# Substitutions in a nanobody against a secreted Pseudomonadota protein

The surface covered by this nanobody, on a secreted protein from Pseudomonadota, consisted mostly of β-strands, with aliphatic and aromatic side chains alongside polar and charged ones.

Target sequence: MRILPSLVLAAGLLSGSAAWADPVPADKMDYVGNWQGKDMQLSLSKEGKVEYKRGRPNDQVNLSIDLKGFKGNNFEAGVAFVRTTFVVSKPPHREDGKWKMTVDGVELTRAD

Starting nanobody: QLQLQESGPGLVKPSETLSLTCTVSGGSISTAFVLWSWIRQPPGKGLEWIGHISHVGDAKYNPSLKNRVTISVDTSKNQFSLKLSSVTAADTAVYYCARTDELTRKITSRGQGTLVTVSS

Predicted starting complex, target first:
């Protein structure tokens, strides 16, 4: 009975093809990078890893989370079964020689 | 520094609607992974969770109250609100608004509270 190793392989490695940390879609690649604004830092990798800091030290959110997908200009991200929406009112665009976007009402500038 | 301030009438007649607003200052209500919560403490009793709302408007309510409660958020005013309909004397309590971390479920900021008395 050697079915168990292949079932464990298939079940255990479904995460390898990973519905949970979705890569950034081709049409959203301008979102990729390290973004800085007032009391917010947001880093998005091509692989869909998100580093998020929001607020001052005594009320700071500081999380490593996974991209769950885009809906229009907005994206969802989370960890485990907890996810939330990042509201993007101005998607990535060029402004004054810099890359800008507005997330949850905060204007961000991309480093790089 | 983030501050929360409850406002609204301190006296409500039975069968009417209790209406409170929480104004957030020193920080943004439009914050991911944060729940904007209402909690109350009736005289001589423990704290009771009423419900919460996210900055995108996703609300959840205490099942014992859900048919009478509505929580709303207005990100343009940096405010969230509570409406509790058909009140009775049992709804007399100190009402608090609070900022709750969605992952840890800990309260990270709370208002001073406001007493609401339901009385004829």
């Amino acid at each position: 009975m050697r079915i168990l190793p292949s079932l464990v392989l298939a079940a255990g490695l479904l995460s390898g093809s990973a519905a949970w940390a979705d890569p950034v879609p081709a049409d959203k690649m301008d979102y990729v990078g390290n973004w800085q604004g007032k009391d917010m830092q947001l880093s998005l990798s091509k692989e869909g890893k998100v580093e998020y800091k929001r607020g001052r030290p005594n009320d700071q959110v500081n999380l490593s989370i996974d991209l769950k997908g885009f809906k229009g200009n907005n994206f969802e991200a989370g960890v485990a079964f907890v996810r939330t929406t990042f509201v993007v009112s101005k998607p990535p665009h060029r402004e004054d020689g810099k890359w800008k976007m507005t997330v949850d009402g905060v204007e961000l500038t991309r480093a790089d | 520094q983030l501050q929360l301030q409850e406002s609204g009438p301190g006296l409500v007649k039975p069968s009417e609607t209790l209406s409170l607003t929480c104004t957030v200052s020193g920080g943004s209500i439009s914050t991911a992974f944060v729940l904007w919560s209402w909690i109350r403490q009736p005289p001589g009793k423990g704290l009771e969770w009423i419900g919460h709302i996210s900055h995108v408007g996703d609300a959840k309510y205490n099942p014992s109250l859900k048919n009478r409660v509505t929580i709303s958020v207005d990100t343009s005013k940096n405010q969230f609100s509570l409406k509790l309909s058909s009140v009775t004397a049992a709804d007399t309590a100190v009402y608090y608004c609070a900022r709750t971390d969605e992952l840890t479920r800990k309260i990270t900021s709370r208002g001073q509270g406001t007493l609401v008395t339901v009385s004829s």

All structures and effects described here were computed rather than measured, and real binding may differ. Residues are numbered sequentially along each chain, without an antibody numbering scheme. Each mutant was made from, and compared with, the reference: the best design up to that point.

## F33→N

The first mutant carried F33→N, and the prediction was much weaker binding. In the binder's CDR1 loop, F33 had rested against target L63, I65, G78, V82, T84 and F86. With asparagine, the binder could not be placed reliably, probably because a small amide is a poor partner for this largely hydrophobic patch.

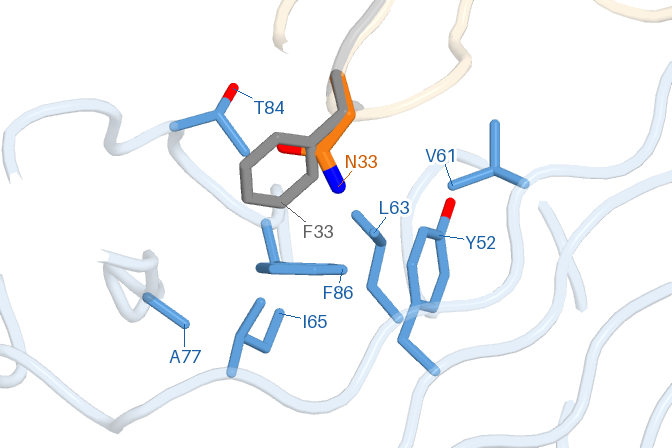
F33→N overlaid on the reference pose, with the old side chain gray, the new one orange and target residues, including L63, I65 and F86, blue. In every panel, a dashed line is a polar contact in that particular model; the text follows the consensus of the predictions, so the two can differ.

## A32→Q

With A32→Q in place, predicted binding was far weaker than for the reference. The methyl group of this CDR1 alanine had lain against target Y52 and F86. Glutamine left the binding mode uncertain, suggesting that a longer, polar side chain did not fit beside those rings.

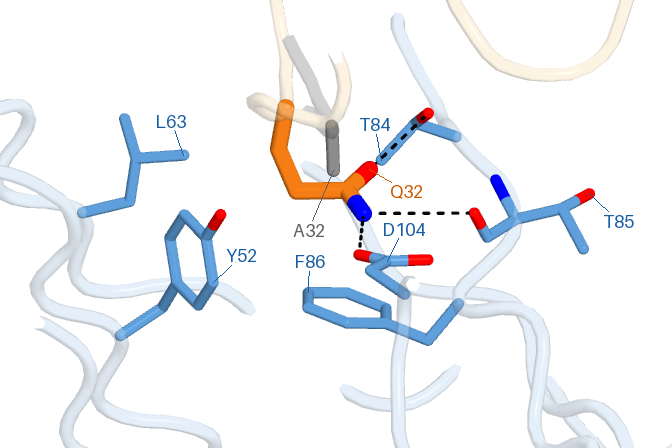
A32→Q with target Y52, F86 and D104.

## S28→T

Next came S28→T, which diminished predicted binding. S28 in CDR1 had formed a hydrogen bond to target R54. Threonine keeps the hydroxyl, yet no dependable complex emerged; its extra methyl may have disturbed the local geometry.

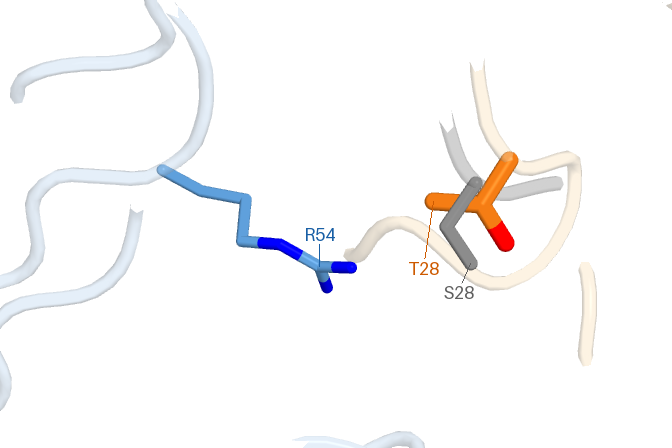
S28→T beside target R54.

## S30→A

Once S30→A was introduced, the binder was predicted to hold the target more tightly. Like serine, alanine at this CDR1 position touched target D104 and made a backbone hydrogen bond to target R54, so the hydroxyl appeared dispensable. Nearby, target Y52 gained a backbone hydrogen bond from binder A32 and a contact with binder F33, perhaps because the loop settled better. This mutant became the reference.

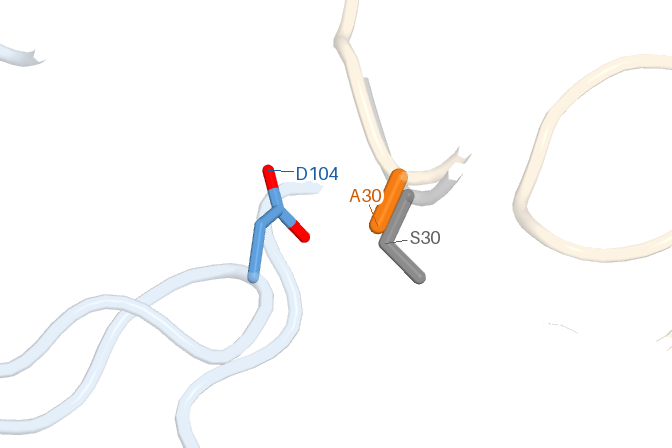
S30→A beside target D104.

## F33→Y

For F33→Y, the prediction was a large loss of binding. Phenylalanine had occupied the patch around target Y52, L63, I65 and F86, whereas tyrosine gave no trustworthy arrangement. Its added hydroxyl may have lacked either room or a hydrogen-bonding partner.

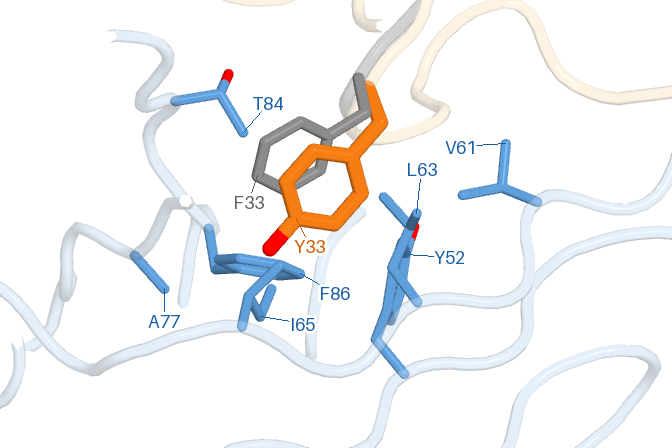
F33→Y overlaid on the reference pose, near target Y52, L63, I65 and F86.

## F33→L

With F33→L, modelled binding fell far below that of the reference. Leucine is hydrophobic, but the binder's position over target L63, I65 and their neighbors became uncertain. The patch seemed to require the reach or flat shape of the ring as well as its nonpolar character.

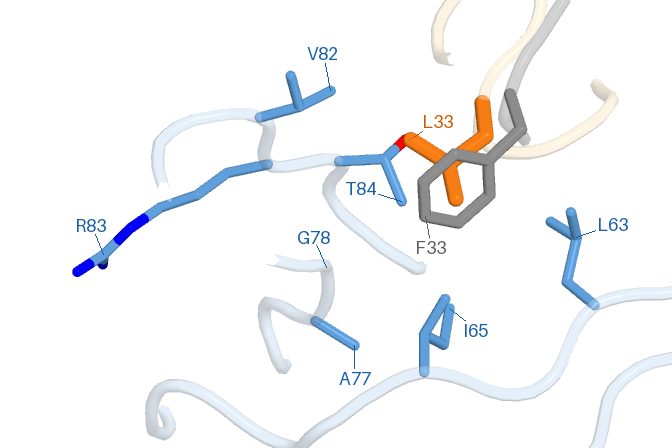
F33→L with target L63, I65, V82 and T84.

## A32→T

When A32→T was examined, expected binding was greatly diminished. Binder A32 had touched target Y52 and F86 and hydrogen-bonded to Y52 through the backbone. Threonine yielded no convincing complex, plausibly because branching so near the backbone obstructed this close approach.

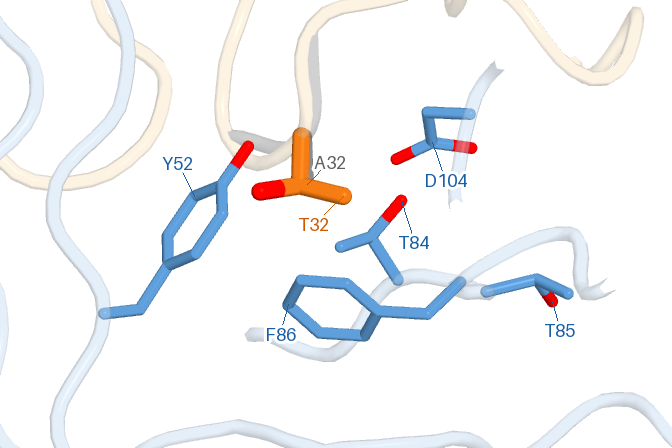
A32→T overlaid on the reference pose, near target Y52, T84 and F86.

## T31→Q

Once it carried T31→Q, the binder was predicted to bind much more loosely. T31 in CDR1 had leaned against target R54, and no reliable contacts could be assigned to glutamine. A long, flexible side chain may have supported the loop less well than a compact, branched one.

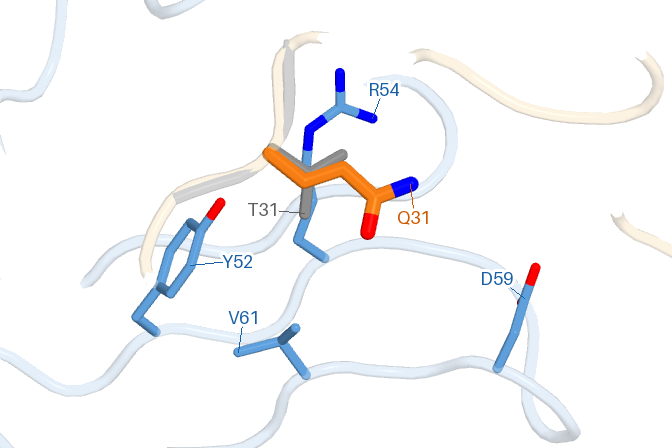
T31→Q overlaid on the reference pose, near target Y52, R54, D59 and V61.

## F33→W

The prediction for F33→W was sharply reduced binding. Tryptophan left the complex poorly defined, and its larger ring system probably exceeded the space among target Y52, L63, I65 and F86. Thus neither aromaticity nor hydrophobicity alone appeared sufficient to replace phenylalanine.

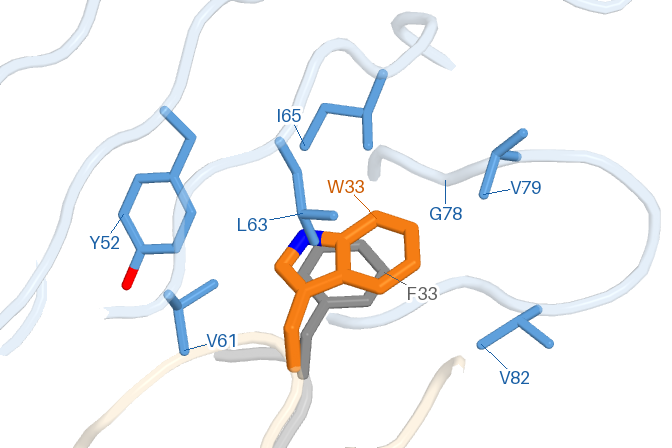
F33→W overlaid on the reference pose, near target Y52, L63, I65 and V82.

## L103→W

With L103→W in place, computed binding was much weaker than for the reference. L103 in the binder's CDR3 had nestled against target L63, V79 and V82, an aliphatic group well matched to leucine. The mutant had no well-defined orientation, possibly because the rigid indole was too bulky.

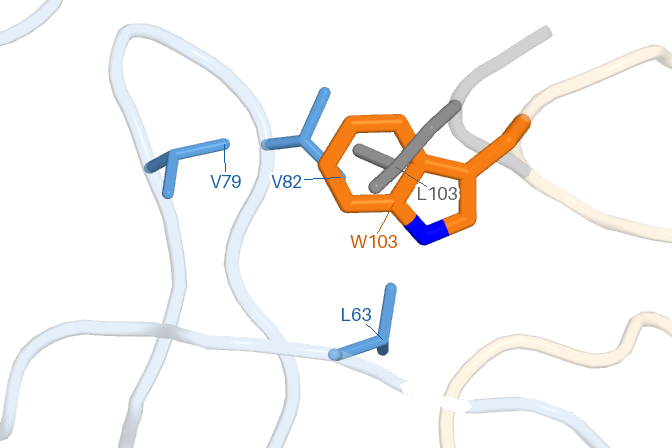
L103→W with target L63, V79 and V82.

## V34→A

The next substitution, V34→A, greatly diminished predicted binding. V34 in CDR1 had only grazed target V61, yet with alanine the binder could not be positioned with confidence. So slight a contact hardly explained the loss; valine may also have supported the loop itself.

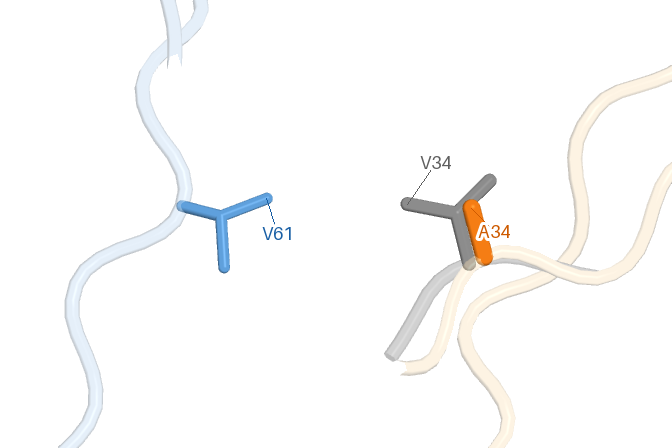
V34→A beside target V61.

## I29→V and S54→D

Once I29→V and S54→D were introduced together, the binder was expected to bind more tightly. Position 29 in CDR1 made no persistent target contact before or after. In CDR2, aspartate 54 brushed target T84, where serine had made no lasting contact, while binder R99 lost its packing against target D59. These changes did not explain the gain, and neither substitution could be credited alone. Both passed into the new reference.

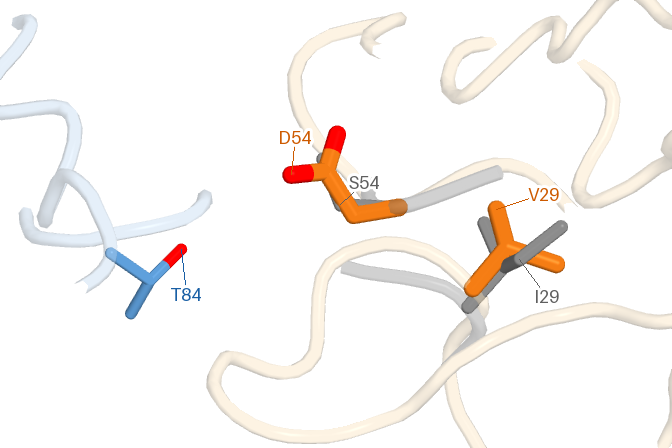
The I29→V and S54→D mutant, with target T84.

## T31→I

For T31→I, the prediction was essentially unchanged binding. Isoleucine kept threonine's contact with target R54 and also reached target V61, without evident benefit. Both residues are β-branched, unlike glutamine, so shape may have mattered more here than the hydroxyl. The reference retained T31.

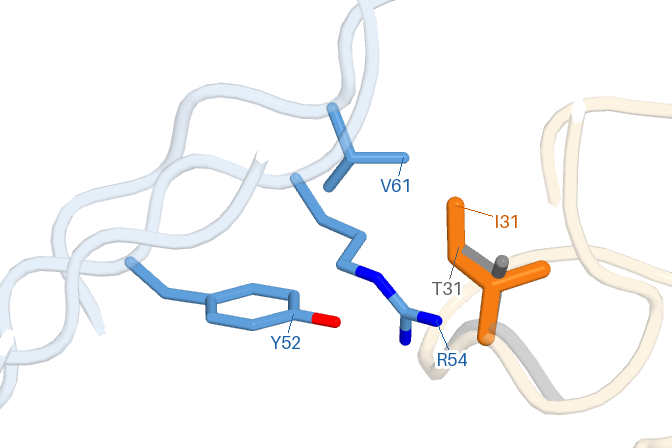
T31→I with target Y52, R54 and V61.

## A32→M

With A32→M, predicted binding was far weaker than for the reference. Alanine's fit against target Y52 and F86 gave way to an uncertain complex. Since methionine usually suits aromatic neighbors, the result pointed to limited space more than to polarity.

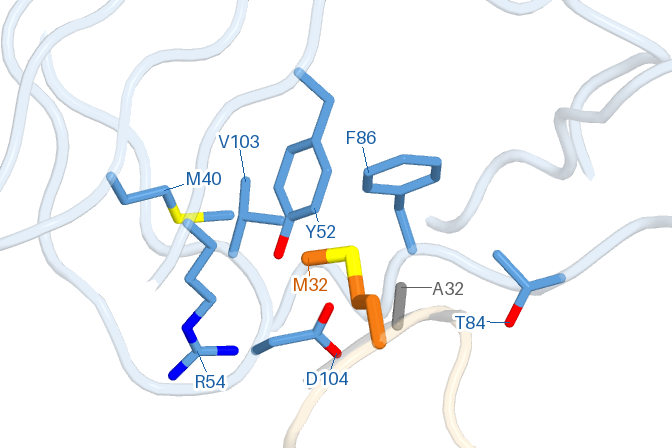
A32→M with target M40, Y52, F86 and V103.

## V34→F

When V34→F was examined, modelled binding was greatly diminished. Phenylalanine packed against target V61, which valine had scarcely reached, so the contacts did not account for the loss. Accommodating the ring may have strained the binder's own loops.

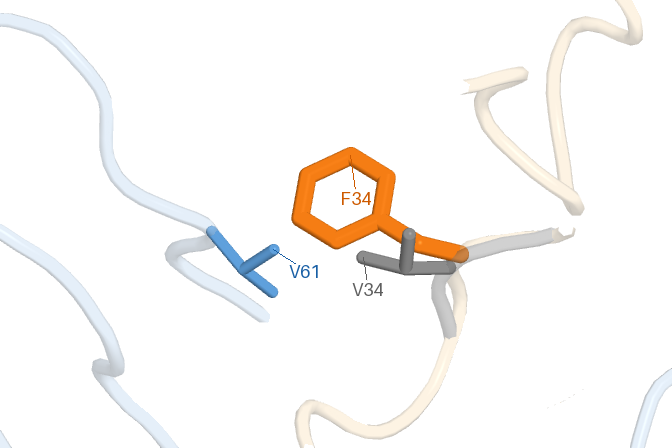
V34→F beside target V61.

## V34→I

Once it carried V34→I, the binder was predicted to bind more tightly. One additional carbon turned a glancing contact with target V61 into fuller packing. Unlike alanine and phenylalanine, isoleucine preserves valine's β-branching, and it probably added reach without upsetting the loop. This mutant became the reference.

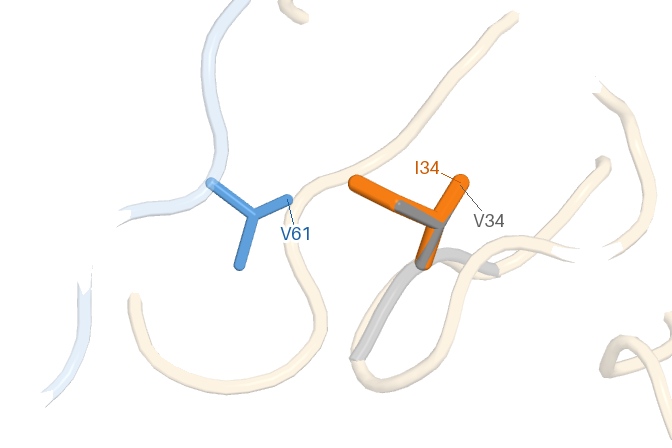
V34→I beside target V61.

## A32→K

The prediction for A32→K was a large drop in binding. No credible placement remained when lysine replaced the methyl group facing target Y52 and F86. Crowding was the likely cause, as with glutamine, threonine and methionine, perhaps compounded by burial of a charge.

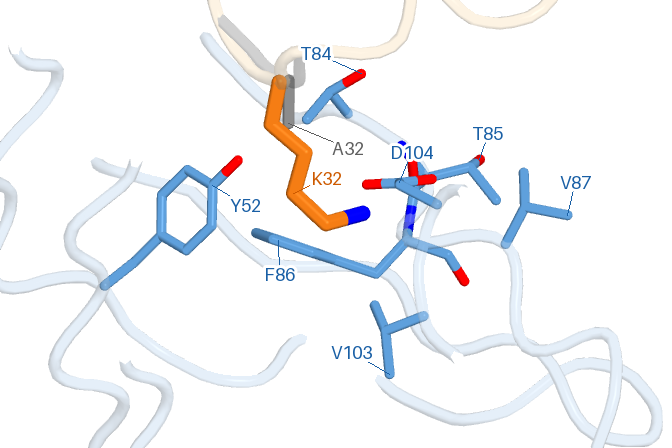
A32→K overlaid on the reference pose, near target Y52, F86 and D104.

## S28→N and L103→Y

With both S28→N and L103→Y in place, expected binding was much weaker than for the reference. Binder S28 had hydrogen-bonded to target R54, and binder L103 had met target L63, V79 and V82; the mutant's contacts were too uncertain to interpret. Enlarging either residue had been unfavorable earlier, so either substitution, or both, could have been responsible.

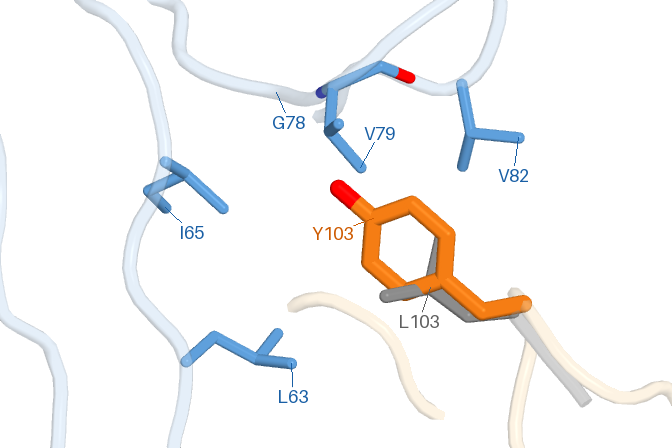
L103→Y overlaid on the reference pose, near target L63, V79 and V82.

## E102→M

When E102→M was examined, predicted binding was enhanced. Glutamate at this CDR3 position had touched target V82, whereas methionine lay against both V82 and T84, although binder F33 lost its own contact with V82. An uncharged, flexible side chain probably suited the valine and the threonine's methyl group better than a carboxylate did. The substitution was kept.

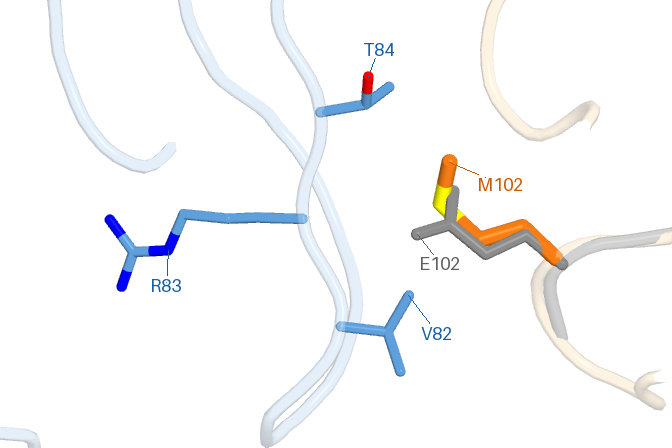
E102→M with target V82, R83 and T84.

## The resulting design and the target's preferences

The best design combined I29→V, S30→A, V34→I, S54→D and E102→M. It had a confidently modelled interface and was predicted to bind far better than the starting nanobody.

Final sequence: QLQLQESGPGLVKPSETLSLTCTVSGGSVATAFILWSWIRQPPGKGLEWIGHIDHVGDAKYNPSLKNRVTISVDTSKNQFSLKLSSVTAADTAVYYCARTDMLTRKITSRGQGTLVTVSS

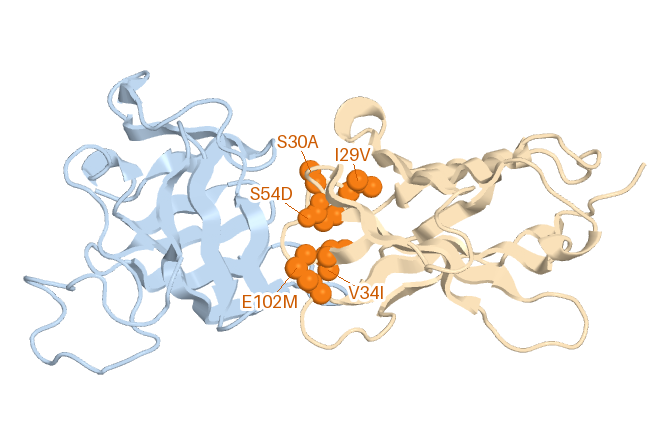
The final complex, with the target pale blue, the binder pale orange and the side chains that differ from the start as orange spheres.

The predictions favored an interface centered on CDR1, with phenylalanine at binder position 33 on the hydrophobic patch around target L63, I65 and F86, and alanine at 32 against target Y52 and F86. Around this pair they favored serine at 28 for its hydrogen bond to target R54, alanine at 30, a β-branched residue at 31, and isoleucine at 34 against target V61.

In CDR3, they favored nonpolar methionine at 102 and leucine at 103, which together covered target L63, V79, V82 and T84. Binder V29 and D54 were supported only as a pair. Hydrogen bonds from binder H55 to target D104 and the T85 backbone, and from binder R99 to the target D59 backbone, were present in both the starting and final designs, but their importance was not tested.

The changes to avoid, according to the predictions, were replacing F33 even with another aromatic residue, enlarging A32 or S28, placing glutamine at 31, putting alanine or phenylalanine at 34, and introducing a bulky ring at 103.